The target is the L10-interacting MYB domain-containing protein-like from Cornus florida.

Target sequence: MASQIADVEESALWSTQLERCFVDIMVEEVNKGNMPSGIFTSKCWKKIAEEFKNKTNHAYNVKQLKAKFNRLRTKHCEFSTLLNETTGFGWDAETNTVTADEETWQTYLRAHPNAKCFRKKGCENYKILGVLFNMSTATGQLHYASTQDPPNIDKE

Starting nanobody, numbered sequentially along its chain: QVQLQESGGGLVQPGGSLRLSCAASGDIYLILTMGWYRQAPGHQRELVAVKPYFGPPKYTESVKGRFTISRDNARKMVYLQMNSLKPEDTAVYYCNAEAILRSRGSDDAYDYWGQGTQVTVSS

This is the structural model for those sequences.
Amino acid sequence: MASQIADVEESALWSTQLERCFVDIMVEEVNKGNMPSGIFTSKCWKKIAEEFKNKTNHAYNVKQLKAKFNRLRTKHCEFSTLLNETTGFGWDAETNTVTADEETWQTYLRAHPNAKCFRKKGCENYKILGVLFNMSTATGQLHYASTQDPPNIDKE
Amino acid sequence: QVQLQESGGGLVQPGGSLRLSCAASGDIYLILTMGWYRQAPGHQRELVAVKPYFGPPKYTESVKGRFTISRDNARKMVYLQMNSLKPEDTAVYYCNAEAILRSRGSDDAYDYWGQGTQVTVSS
């Protein structure tokens, strides 16, 4: 009961657009070097809250923003587990669509019931959240490009 | 839209040292990894070192203990300190960045390359 009420409040309070704006603000702080150990200081959280209010006109307090940050971390972790530890799942990152047959879903959900939400759509902002939460996890997509031959530009 | 500018190459005696620098600029939302590759004449380009945003660097076996990659994320800089240089280290060294652009309208990351800087270790 309480978790379903929290899920309804999440949907009502956090549109995709508001979530992306929050992510973008956090990425700017990361780019400034303000997340050295994977957490933001209290001073940094106050800056994030002020910037969120300025850009969105939503005055969510630091407690609400920290709660959302933790929910994003959890969702990213759960989706990483689905993609990395199980065969039979496909992910189209452009449409954010997860594909698998029903047997694969039923088997996975017996061990990972919280992954039910991914039947409809994958983790929003997944690649960006990977930088925030787990430092270029080996999803394949983040590492395969470093093994490709570079373009040959010297022959022009 | 991304430019990678290498510097610090040159001619050095065996056992010597060089420090390569590379600056990324342009319409960059987020750089995921930065790294160095090298290509000797008649050989395929090979990875030398790569540094993710967070976490430890990775090196090809032949340079471990001699080369050190470091990254200044705020300035979008990557460095390669090359010590105890050997003639087989002679190559063109290329800076690489895996990055998401602000202007593409998607969160896909792509590889970007510098023009390269020559490192020559004369024997």

All structures and binding outcomes here are computed predictions, not measurements.

## Trial 1

What does F54→Y/I100→A do to the binder?

The pair is predicted to weaken binding, so the starting design remains the parent sequence. F54 in CDR2 rests against target M35, V131 and M135, while I100 in CDR3 grazes target I128. The variant has no reliable pose. Either a hydroxyl among nonpolar neighbours or the loss of isoleucine's bulk could be responsible.

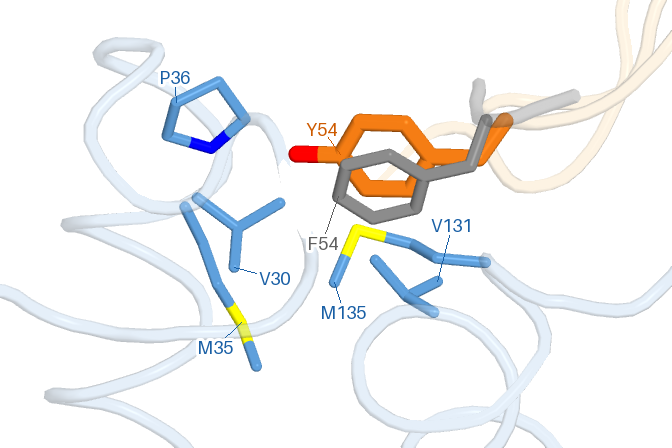
F54→Y near target M35, V131 and M135, with the old side chain gray, the new one orange and target residues blue. Only one of the repeated predictions is pictured each time, with dashes for its possible hydrogen bonds; a bond that most other predictions lack is treated as absent in the text.

## Trial 2

How does Y29→F in CDR1 fare?

It is predicted to weaken binding. Binder Y29 hydrogen-bonds to target D24, lies against D24, V27 and I128, and bonds to N31 through its own backbone. Phenylalanine lacks only the hydroxyl, yet the binder can no longer be placed confidently, which suggests that the bond to D24 matters.

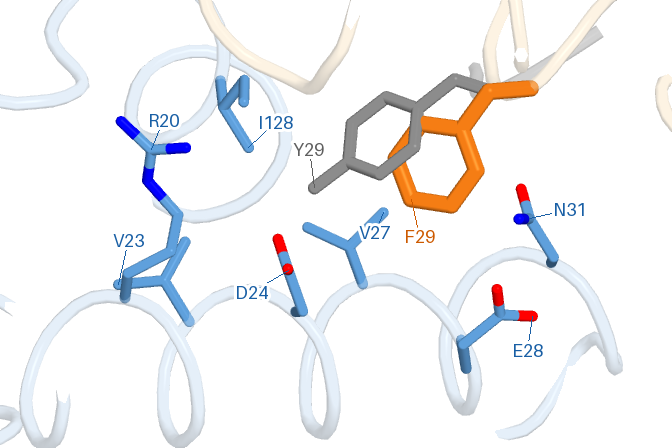
Y29→F beside target D24, V27, N31 and I128.

## Trial 3

What follows from Y29→K/Y53→W?

Weaker binding is predicted, with an uncertain pose. Lysine could in principle pair with target D24, but it lacks tyrosine's flat packing surface. In CDR2, Y53 touches target V30 and V131 and hydrogen-bonds to the V30 backbone, a fit that bulkier tryptophan may not reproduce. The two effects cannot be separated.

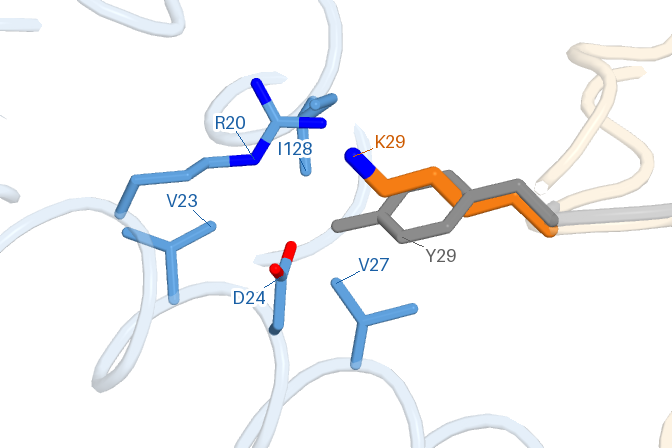
Y29→K laid onto the parent's pose, near target D24, V27 and I128.

## Trial 4

How does the binder respond to Y29→D/D107→Q?

Its predicted binding weakens, and no dependable pose emerges. Aspartate at position 29 would put a negative charge near target D24. D107 in CDR3 contacts target I128 and forms a salt bridge with R20, which neutral glutamine cannot make. Either replacement could be costly.

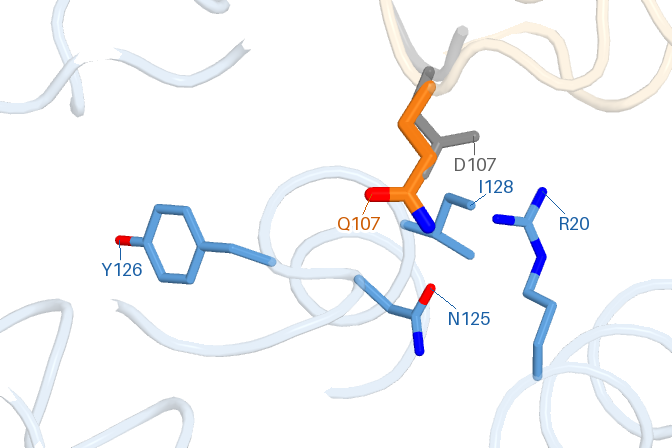
D107→Q overlaid on the parent's pose, with target R20 and I128.

## Trial 5

What is the effect of E98→W/D111→M in CDR3?

These replacements are predicted to weaken binding. Binder E98 leans on target L142, and D111 only brushes target S146 and Q148. Large hydrophobic side chains can add packing, but the variant's placement is too uncertain to show what goes amiss.

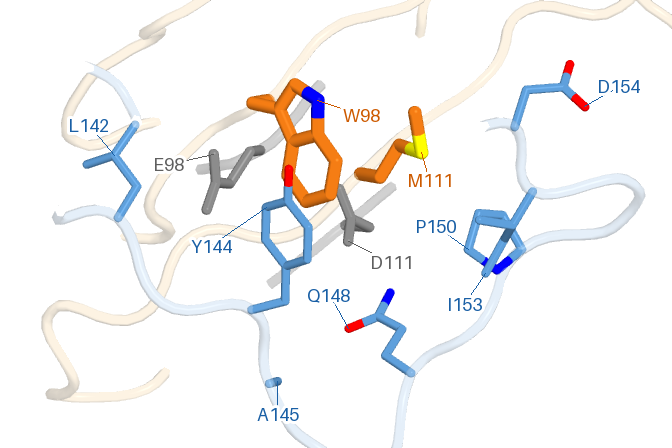
E98→W/D111→M with target L142, Y144, Q148 and P150.

## Trial 6

What happens with R102→S in CDR3?

Predicted binding is about the same, and the parent sequence is kept. Binder R102 forms a salt bridge with target E28, whereas serine makes no lasting contact and the pose shifts. The bridge seems dispensable, perhaps because water competes for its charges or the shift compensates.

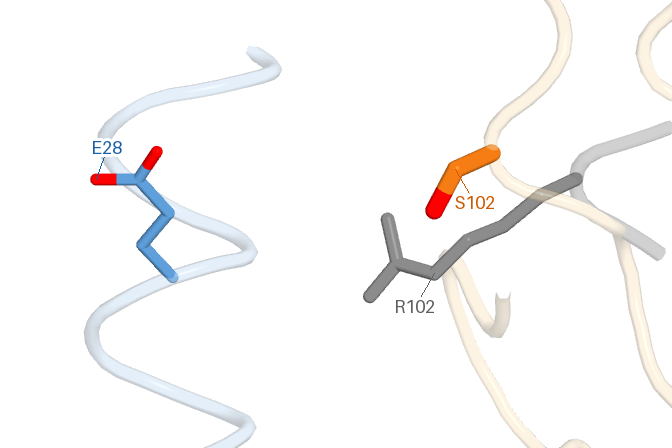
R102→S opposite target E28.

## Trial 7

How does Y29→L/E98→W compare with the parent sequence?

It is predicted to bind more weakly, without a well-defined pose. Leucine is chemically suited to target V27 and I128 but cannot hydrogen-bond to D24. Tryptophan again replaces the glutamate beside target L142, so neither change is isolated.

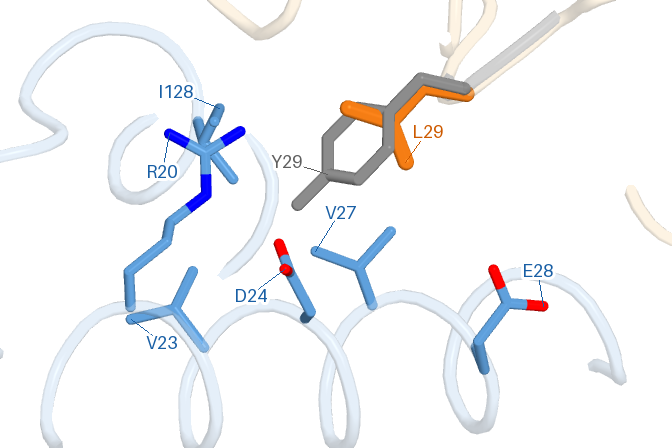
Y29→L set onto the parent's pose, near target D24, V27 and I128.

## Trial 8

What does Y53→D do on its own?

This replacement is predicted to weaken binding, and it leaves the pose unresolved. Aspartate is probably too short to inherit tyrosine's hydrogen bond to the target V30 backbone, and its charge is a poor substitute for a ring against V30 and V131.

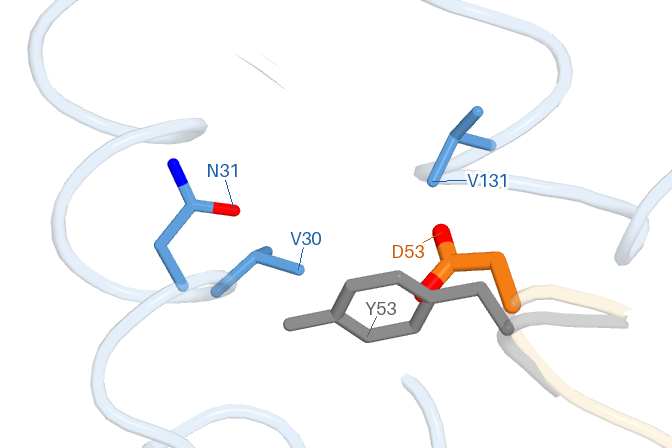
Y53→D superimposed on the parent's pose, with target V30, N31 and V131.

## Trial 9

What comes of Y29→P/D111→L?

Binding is predicted to weaken, and the variant cannot be positioned reliably. Proline removes the group that bonds to target D24 and constrains a stretch of backbone that bonds to target N31. Binder D111 has only glancing contacts to lose, making proline the likelier cause, though this is not established.

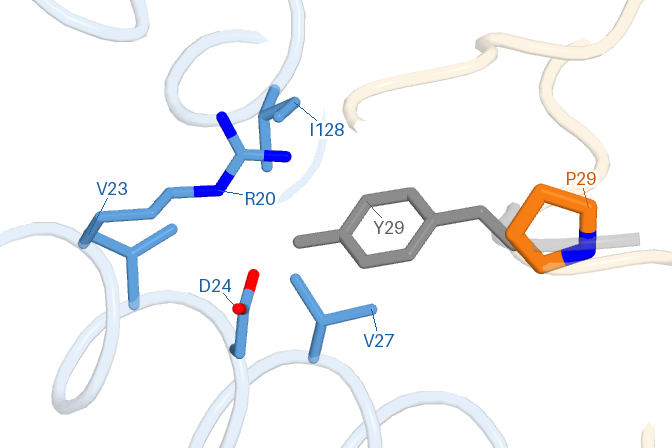
Y29→P laid onto the parent's pose, beside target D24, V27 and I128.

## Trial 10

How does E98→P affect binding?

The prediction is weaker binding. Glutamate sits against target L142, while the proline variant has no convincing pose. Proline lacks a backbone NH and may distort the base of CDR3, although losing the glutamate itself could also matter.

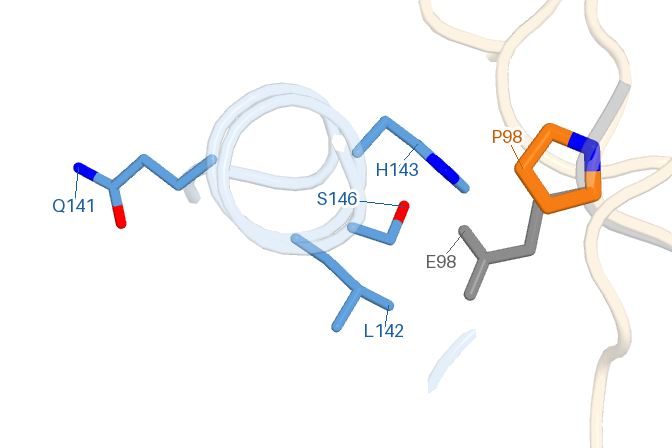
E98→P near target Q141, L142, H143 and S146.

## Trial 11

What does L30→N in CDR1 bring?

It is predicted to weaken binding. Binder L30 nestles against target V27 and V131, and with asparagine the pose becomes uncertain. A plausible reason is that these valine side chains offer a polar amide no hydrogen-bond partners.

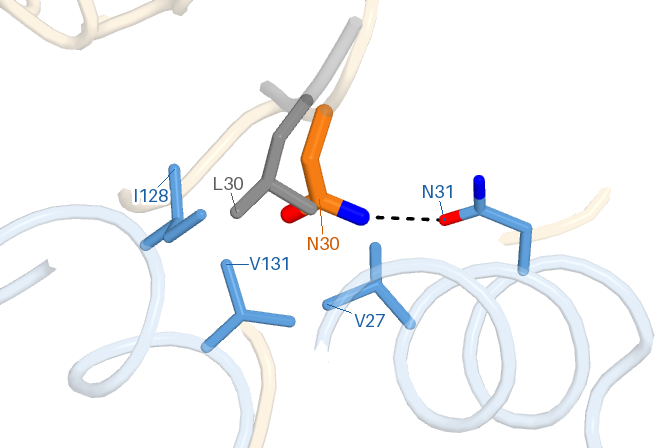
L30→N with target V27, N31, I128 and V131.

## Trial 12

How does F54→I in CDR2 fare?

It is predicted to strengthen binding greatly, and the variant becomes the parent sequence. Phenylalanine contacts target M35, V131 and M135, whereas isoleucine settles against M135 in a shifted pose. The contacts alone do not explain the gain, but a smaller nonpolar side chain may let the loop sit more comfortably.

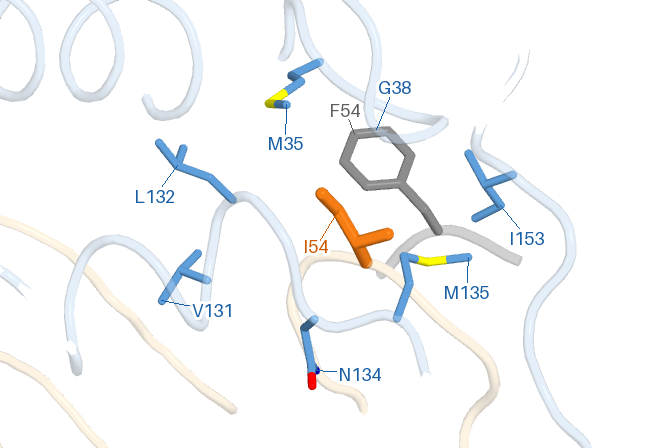
F54→I among target M35, G38, V131 and M135.

## Trial 13

With I54 in place, what does Y29→M do?

Much weaker binding is predicted, and no trustworthy pose remains. Methionine is hydrophobic but flexible, and it probably replaces neither the ring's packing against target V27 and I128 nor the hydroxyl's bond to D24.

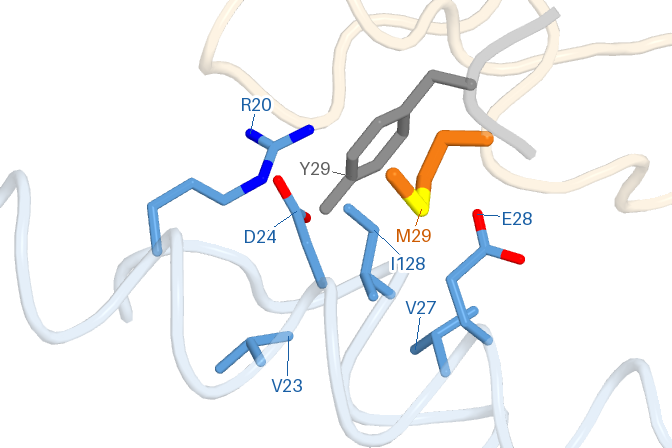
Y29→M beside target D24, V27 and I128.

## Trial 14

What is the outcome of Y29→Q?

It is predicted to weaken binding sharply, leaving the binder's placement in doubt. Glutamine can donate a hydrogen bond, so that ability alone seems insufficient. Tyrosine's reach toward target D24 and its rigid ring may both count.

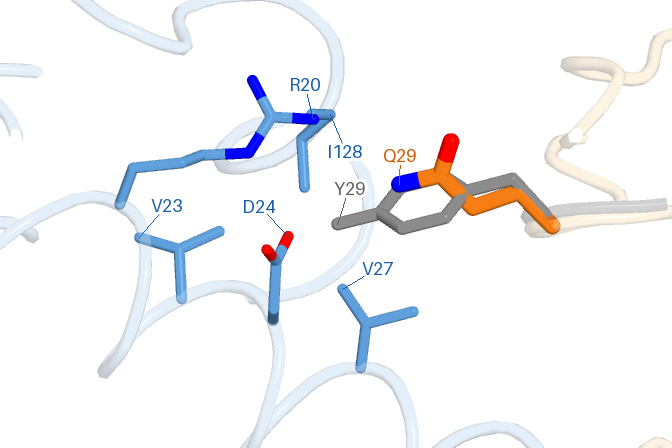
Y29→Q overlaid on the parent's pose, near target D24, V27 and I128.

## Trial 15

How does Y29→I turn out?

Predicted binding weakens, so Y29 stays. Isoleucine touches target D24, V27 and E28 and keeps the backbone bond to N31, but loses the D24 hydrogen bond and the I128 contact.

As the pose shifts, binder Y53 trades its bond to the target V30 backbone for one to N31, and the backbone of binder L101 bonds to target R20. Binder L32 leaves target V131, and binder D107 loses its salt bridge with R20. The new contacts apparently do not repay the losses.

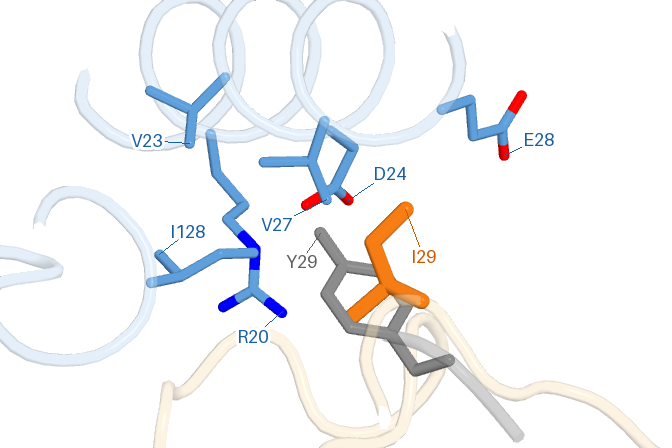
Y29→I with target D24, V27, E28 and I128.

## Trial 16

What results from P52→V/A99→V, in CDR2 and CDR3?

The pair is predicted to strengthen binding, and both replacements enter the parent sequence. Neither original residue holds a steady target contact. V52 now skims target M135, T139 and H143, while V99 still makes none.

The pose moves, binder Y53 switches its hydrogen bond from the backbone of target V30 to that of M35, and binder framework residue N73 bonds to the V30 backbone. Removing proline may free CDR2 to rearrange, but V99 could contribute indirectly.

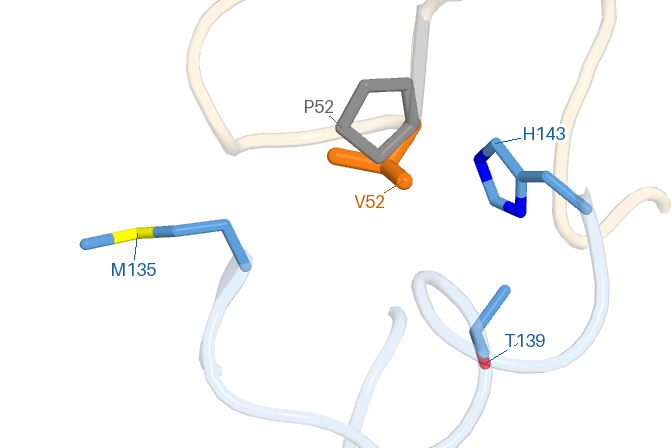
P52→V near target M135, T139 and H143, with the earlier binder laid onto the new pose.

## Trial 17

What does L30→G in CDR1 do?

A large strengthening of binding is predicted, and the replacement is kept. Leucine presses against target V27, I128 and V131, whereas glycine scarcely reaches N31 and V131.

Packing appears elsewhere, between binder Y29 and target D24, binder L32 and target G130, and binder V50 and target T137. Meanwhile, binder Y53 and I54 lose contact with target V131 and N134, respectively. Glycine may give neighbouring residues room to settle, without placing a polar side chain by the valines as asparagine would.

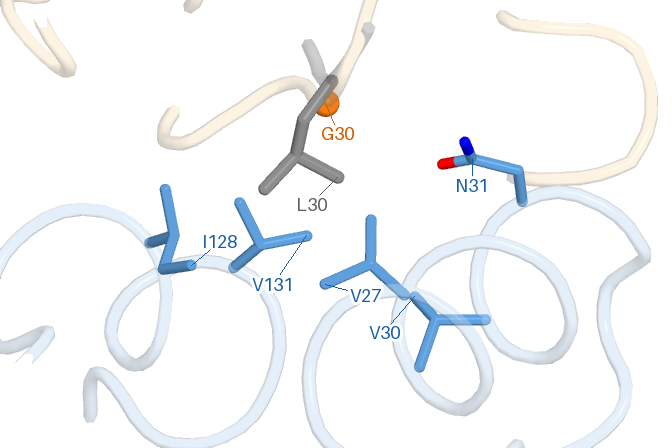
L30→G beside target V27, N31, I128 and V131.

## The resulting design

The best design carries L30→G/P52→V/F54→I/A99→V. Its modelled interface is confident, and it is predicted to bind far more strongly than the starting nanobody.

Final sequence: QVQLQESGGGLVQPGGSLRLSCAASGDIYGILTMGWYRQAPGHQRELVAVKVYIGPPKYTESVKGRFTISRDNARKMVYLQMNSLKPEDTAVYYCNAEVILRSRGSDDAYDYWGQGTQVTVSS

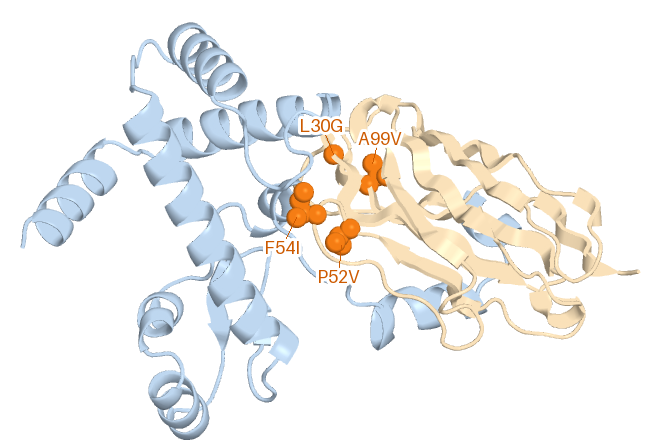
The whole final complex, with the target pale blue, the binder pale orange and side chains that differ from the start as orange spheres.

## What this target wants

The predictions favor tyrosine at binder position 29, where it combines a hydrogen bond to target D24 with packing against V27 and I128. Every variant lacking it fares worse. Next door, they favor glycine at 30, with binder L32 covering target G130 and V131.

In CDR2, they favor Y53, which bonds to the target M35 backbone, flanked by compact nonpolar side chains. Binder I54 meets target G38 and M135, and binder V52 meets target N134, M135 and T137, although V52 is tested only together with V99.

In CDR3, the best model keeps I100 against target I128, and acidic D107 and D108 paired with target R20 and K127, but no trial isolates their value. The salt bridge from binder R102 appears optional.

The predictions argue against replacing Y29, putting asparagine at 30 or aspartate at 53 beside the target's valines, and introducing proline at 98. At positions 30 and 54, they favor less bulk without added polarity.